The target is a glyoxalase/fosfomycin resistance/dioxygenase domain-containing protein from Flavobacteriales.

Target sequence: MKTQFHLALPCISISKTHAFYKDILGAQIGRSAVKWVDVNLFDHQITFTECGPFKFESQSYNFNGDILPSFHFGVILQKVEWDKMLDRLNSKNTPIVAQIKFLESKIGEHHSFFIKDPNNYTVEFKCFNTSSEVFKS

Starting minibinder: GMTLKDAVDLARDQLAYLHEYAKEQGMSPAQKREWMRKNIREMKEHARQELPPGDYKRYLRIVYG

This is the structural model for those sequences.
Amino acid sequence: MKTQFHLALPCISISKTHAFYKDILGAQIGRSAVKWVDVNLFDHQITFTECGPFKFESQSYNFNGDILPSFHFGVILQKVEWDKMLDRLNSKNTPIVAQIKFLESKIGEHHSFFIKDPNNYTVEFKCFNTSSEVFKS
Amino acid sequence: GMTLKDAVDLARDQLAYLHEYAKEQGMSPAQKREWMRKNIREMKEHARQELPPGDYKRYLRIVYG
Repeated sequence: MKTQFHLALPCISISKTHAFYKDILGAQIGRSAVKWVDVNLFDHQITFTECGPFKFESQSYNFNGDILPSFHFGVILQKVEWDKMLDRLNSKNTPIVAQIKFLESKIGEHHSFFIKDPNNYTVEFKCFNTSSEVFKS
Repeated sequence: GMTLKDAVDLARDQLAYLHEYAKEQGMSPAQKREWMRKNIREMKEHARQELPPGDYKRYLRIVYG
């Protein structure tokens, strides 16, 4: 049995969050209570809880010329799944906020694209040229 | 705001979860009736607060009618 990651975040609207992760990202929905929902994002659980209105913001930082939000979350996908997600998002006209190549031509080279969800959270989809390089630098 | 489509899609998943939870807990018919009544009341109130009045009436008909 493999260990799974769990993340709990507030959401502005359970219905908009449910729709985005289910319909736009194709994630499976787990438990769905009145004010919270479990999202299965590639076998990792994210619980979104509606706790009232808010406007999410996080500071950005410079990483080798790219401006990245300090808070973001996401998944590391195999190249095939990464390509399929990017194609899916493009076919749905979902804005890709950024697409970045890290450590180009070096050990640990990886690619990411970033999107915004309805809560203004940044979601990253990352892939490595070789899956064994996930923890290499 | 919440759209009618989004509210209906959410409610379908919520109802499926409520039924599965009752089954997993081994609820008697009486226990399940009260469980569903309480949760559906909360779902309706949440939808009433989030949807325009005309869409709320359609939501009720589509999901529960």

All structures and effects on binding here are computed, so treat them as plausible guesses rather than measurements.

The first mutant pairs K5→R with Y17→K, and appears highly detrimental to predicted binding. In the starting binder's first helix, K5 forms a salt bridge with target D23, and Y17 rests against target R31 and S32. The mutant cannot be placed reliably on the target. Swapping an aromatic ring for a positive charge beside R31 could be the trouble, though K5→R may contribute. The starting design remains the incumbent, the best so far and the base for the next mutant.

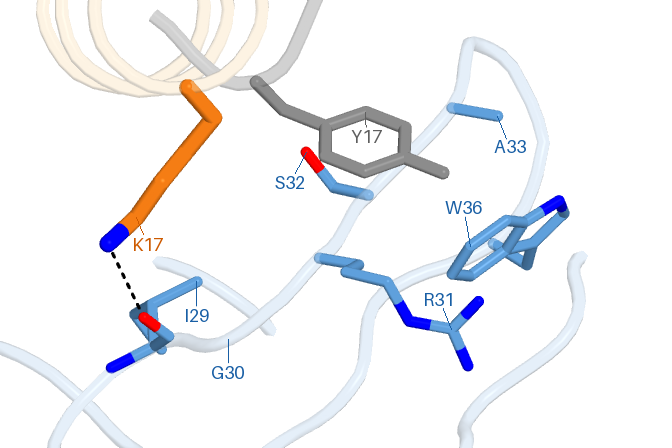
Y17→K near target I29 to A33 and W36, with the old side chain gray, the new one orange and target residues blue. These views use one predicted model apiece and draw its polar contacts as dashes; the text follows the consensus of the predictions, so the two can differ.

With the binder modified through D9→S and R12→Q, its predicted affinity holds about steady, and neither is kept. Serine removes a negative charge near target D23 and only grazes target H18 and K22, while position 12 makes no lasting contact either way. Binder K5 loses its salt bridge to D23, perhaps offsetting any relief from repulsion.

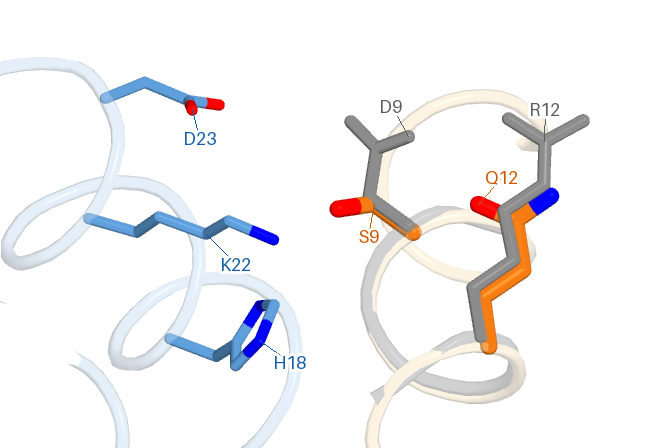
D9→S and R12→Q, with target H18, K22 and D23.

As a result of Q31→E, modelled affinity is neither noticeably gained nor lost. Neither side chain engages the target from this spot on the binder's second helix, which probably explains why the added charge matters so little. The incumbent stays.

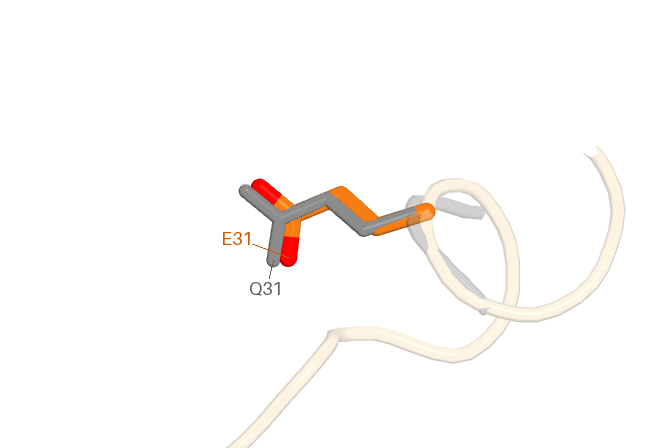
Q31→E, with no target residue close enough to draw.

For the mutant with D6→Y and D13→A, predicted affinity is far lower than the incumbent's. Binder D6 had touched target A19, while D13 had a hydrogen bond to target H18 and a salt bridge to K22. Alanine can make neither bond, which may be why no dependable complex emerges, but the bulky tyrosine could also be responsible.

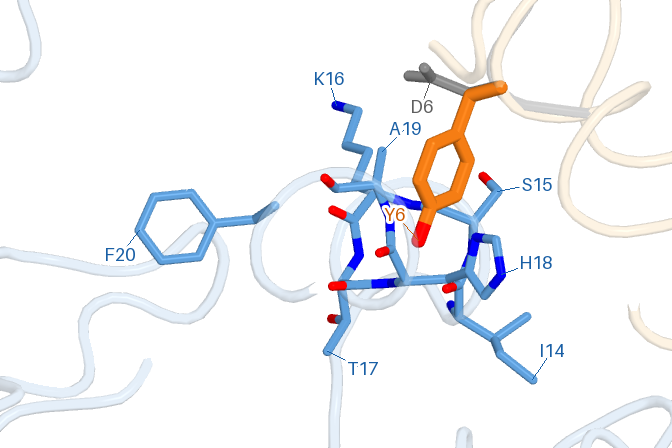
D6→Y laid onto the incumbent's pose, with target I14 to F20.

With D6→S and D13→W, the binder's expected grip is much looser than before. Its position on the target is again uncertain. This pair reverses the previous arrangement of large and small side chains, yet also strips out both carboxylates, suggesting that the lost chemistry matters more than size.

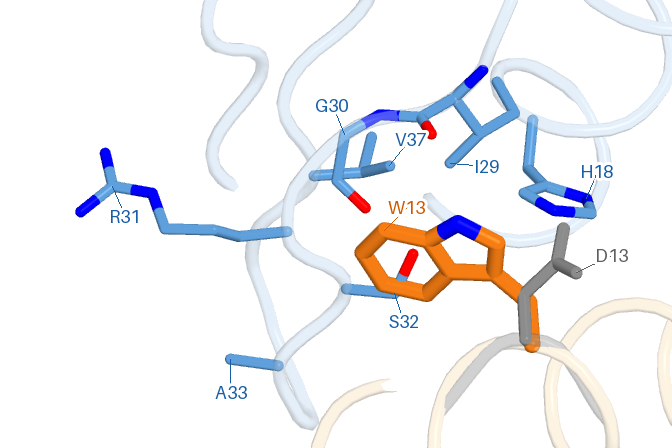
D13→W laid onto the incumbent's pose, with target H18, I29 to A33 and V37.

Under L10→S, computed affinity goes down sharply. L10, midway along the binder's first helix, nestles against target I14, S15 and H18. Small, polar serine probably cannot replace that hydrophobic packing, and this substitution alone leaves the binder without a convincing fit.

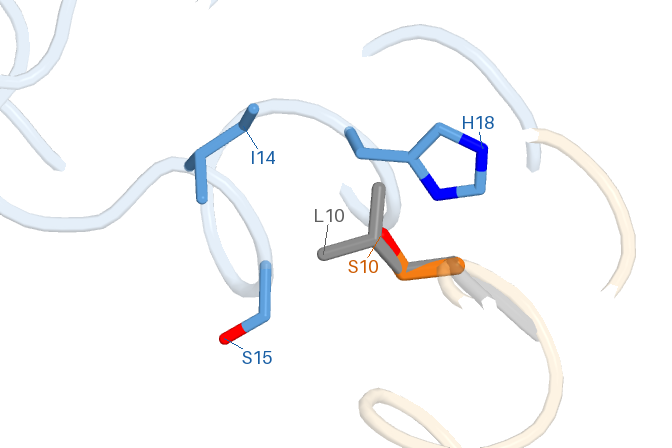
L10→S laid onto the incumbent's pose, with target I14, S15 and H18.

Together, L10→H and Q14→Y appear very damaging to predicted binding. Besides giving up the leucine, the binder loses a glutamine that lies against target S32 and A33 and hydrogen-bonds to the A33 backbone. Rigid rings may suit these sites poorly, but there is no trustworthy structure to check, and the two effects cannot be separated.

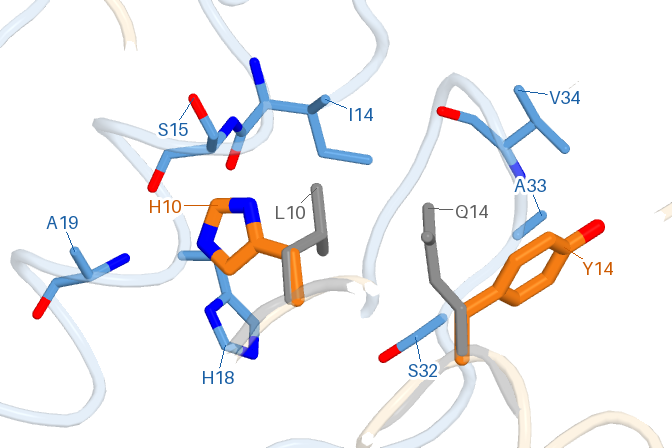
L10→H and Q14→Y laid onto the incumbent's pose, with target I14, S15, H18, A19 and S32 to V34.

When the binder is altered through L10→Y, its modelled affinity falls steeply. Tyrosine has ample surface to offer target I14, S15 and H18, yet no clear binding arrangement results. A long, flat ring tipped with a hydroxyl is apparently a poor substitute for leucine's branched shape.

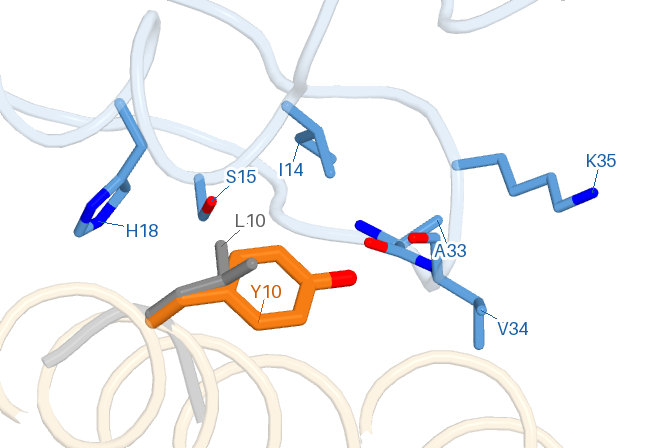
L10→Y laid onto the incumbent's pose, with target I14, S15, H18 and A33 to K35.

As a result of D6→E and E20→R, both in the first helix, the binder gains predicted affinity. D6 sat against target A19, near the like charge of target D23. Glutamate, one carbon longer, lies along target K16 and forms a salt bridge with it. Binder position 20 goes from no stable contact to brushing target G30. The salt bridge seems the likelier cause, although neither substitution is tested alone. Both carry forward in the new incumbent.

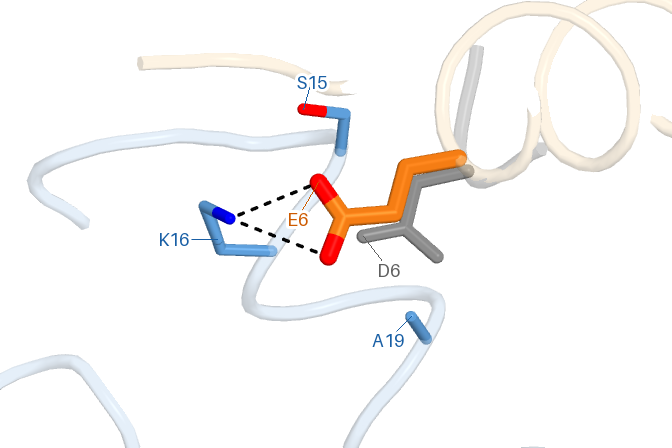
D6→E, with target S15, K16 and A19.

Against this incumbent, the mutant with E6→R and R20→K has far lower expected affinity. Binder R6 touches target A19 instead of pairing with K16, and K20 loses the faint contact with target G30. The hydrogen bond from the binder's G1 backbone to K16 also disappears. New links from binder D9 to target K22 and from binder E50 to target S15 do not compensate. Plausibly, the positive K16 prefers an acidic neighbor.

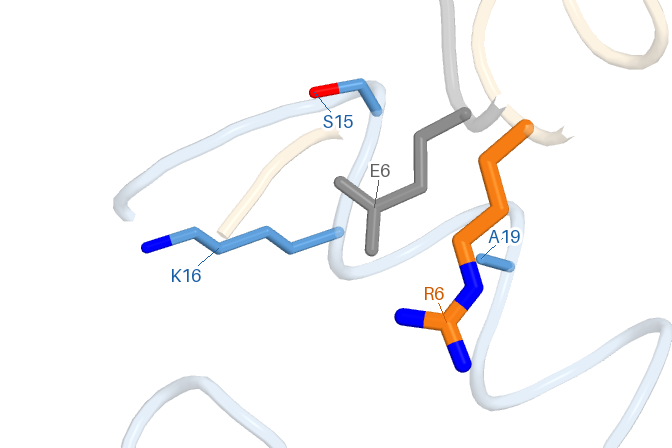
E6→R, with target S15, K16 and A19.

The L10→Q mutant's predicted grip is far looser than the incumbent's. Glutamine is roughly leucine's size, but brings a polar amide to the patch formed by target I14, S15 and H18, and the binder's placement becomes unreliable. Filling the space is seemingly not enough.

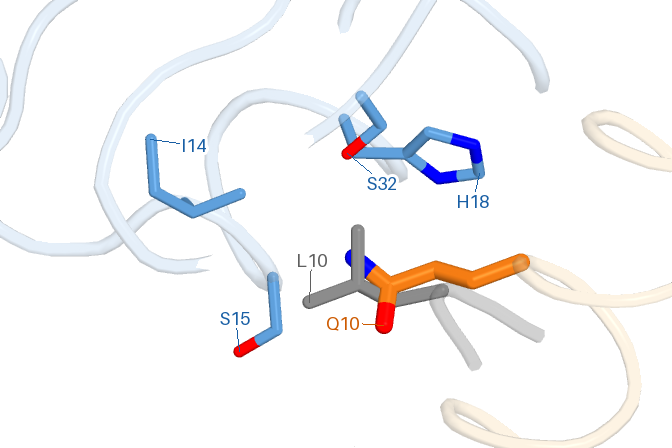
L10→Q, with target I14, S15, H18 and S32.

Under T3→D and Q14→W, modelled affinity goes down a long way. T3, in the binder's opening loop, only skimmed target K16, whereas Q14 bonded to the backbone of target A33. Replacing that amide with a large indole is the more obvious suspect, but the paired change yields no credible complex to examine.

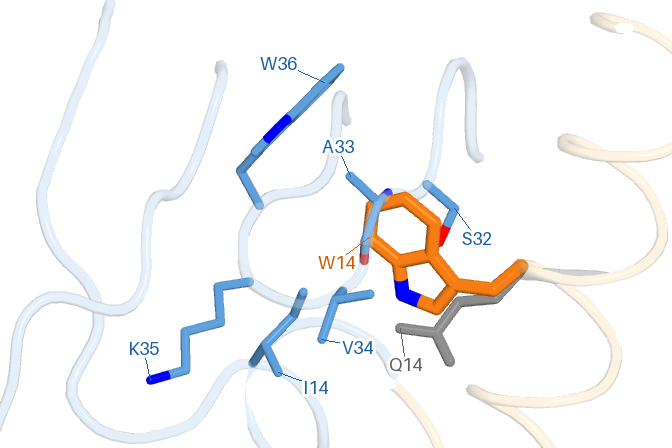
Q14→W laid onto the incumbent's pose, with target I14 and S32 to W36.

M2→V appears strongly beneficial to predicted binding. In the binder's opening loop, valine rests on target S15 just as methionine did. The differences lie elsewhere: binder E6 adds contact with target A19, and binder E50, on the second helix, gains hydrogen bonds to target S13 and S15. The shorter, less flexible side chain may let both helices settle more snugly. This mutant becomes the incumbent.

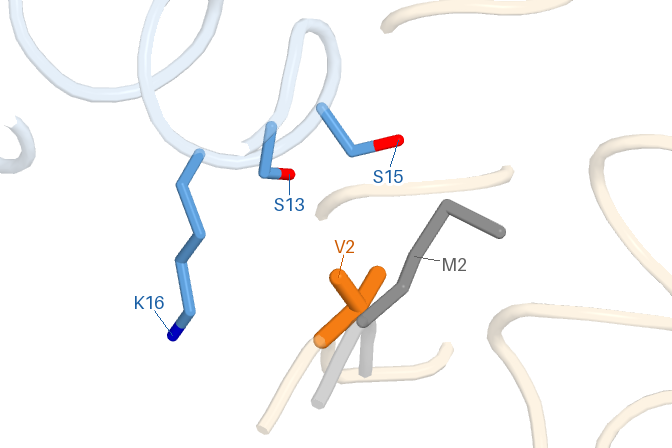
M2→V, with target S13, S15 and K16.

Modifying the binder through D13→L makes its computed affinity fall sharply. Leucine finds contacts with target I29 and S32, but gives up aspartate's hydrogen bond to target H18 and salt bridge to K22. Because this substitution comes alone, it is the clearest sign that those polar interactions are worth more here than nonpolar packing.

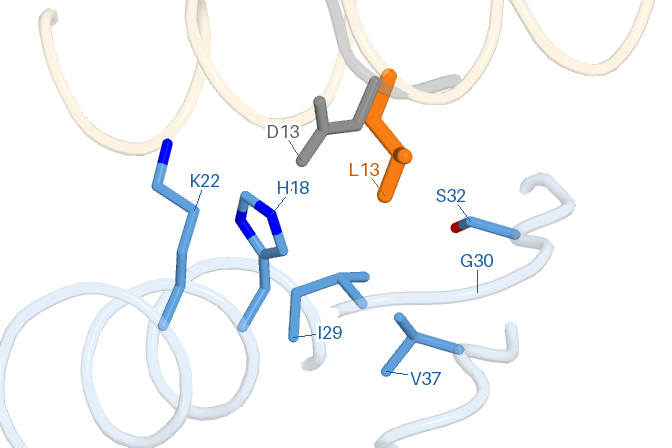
D13→L, with target H18, K22, I29, G30, S32 and V37.

As a result of L10→T, a great deal of predicted affinity is lost. Threonine is branched, like leucine, but shorter and partly polar, so it probably cannot cover target I14, S15 and H18 as well. The binder has no well-defined seat on the target.

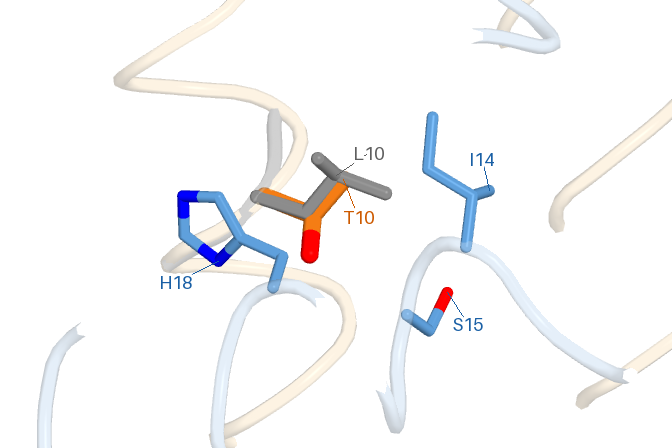
L10→T laid onto the incumbent's pose, with target I14, S15 and H18.

The mutant carrying V2→H and D9→H ranks far below the incumbent in expected affinity. Binder H9 trades a like-charge encounter with target D23 for a hydrogen bond, which looks favorable. However, H2 no longer holds target S15, binder G1 loses its backbone bond to target K16, and binder H46 comes away from target K35. These losses apparently outweigh the new bond, though either substitution could contribute to them.

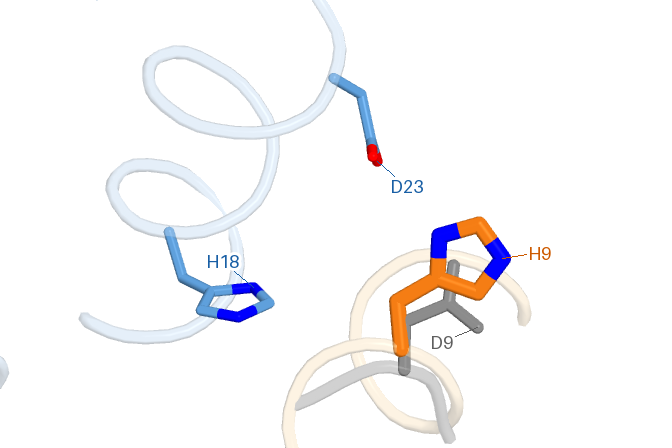
D9→H, with target H18 and D23.

With Q14→F and H46→F, the modelled grip is much looser than before, and the incumbent stands. H46, on the binder's second helix, had leaned on target K35 and E50 and hydrogen-bonded to the latter. Phenylalanine can reproduce neither that bond nor the one from binder Q14 to target A33. Either loss might explain why the mutant cannot be positioned with confidence.

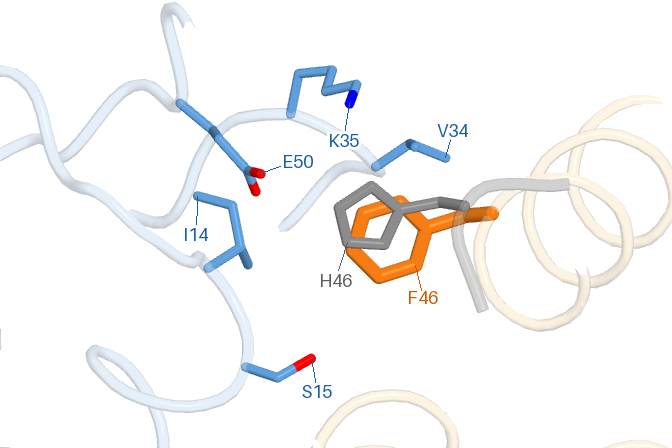
H46→F, with target I14, S15, V34, K35 and E50.

The best design of the series carries M2→V, D6→E and E20→R. It ranks far above the start in predicted binding, and its interface is modelled with confidence.

Final sequence: GVTLKEAVDLARDQLAYLHRYAKEQGMSPAQKREWMRKNIREMKEHARQELPPGDYKRYLRIVYG

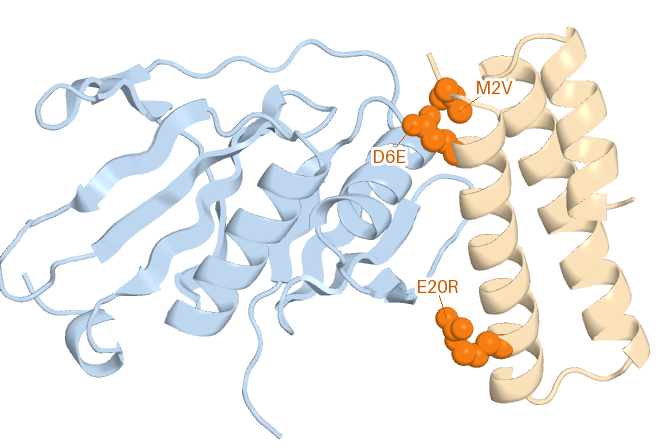
The whole final complex, with the target pale blue, the binder pale orange and side chains that differ from the start as orange spheres.

For this target, the predictions favor a binder whose first helix presents leucine at position 10 to target I14, S15 and H18, and aspartate at 13 to target H18 and K22. They also prefer compact valine to methionine at position 2, against target S15. Single substitutions support all three choices.

The evidence is less direct for glutamate at binder position 6 reaching target K16, glutamine at 14 bonding to the target's A33 backbone, tyrosine at 17 covering target R31 and S32, and histidine at 46 bonding to target E50, since these positions change only in pairs. Binder positions 12 and 31, which make no lasting contact, tolerate the substitutions tried.

The predictions argue against small, polar or aromatic replacements for binder L10, and against trading the charge of D13 for hydrophobic bulk. More tentatively, they discourage aromatic rings at 14 and positive charges at 6 or 17. They favor adding contacts while preserving the ones already holding the interface together.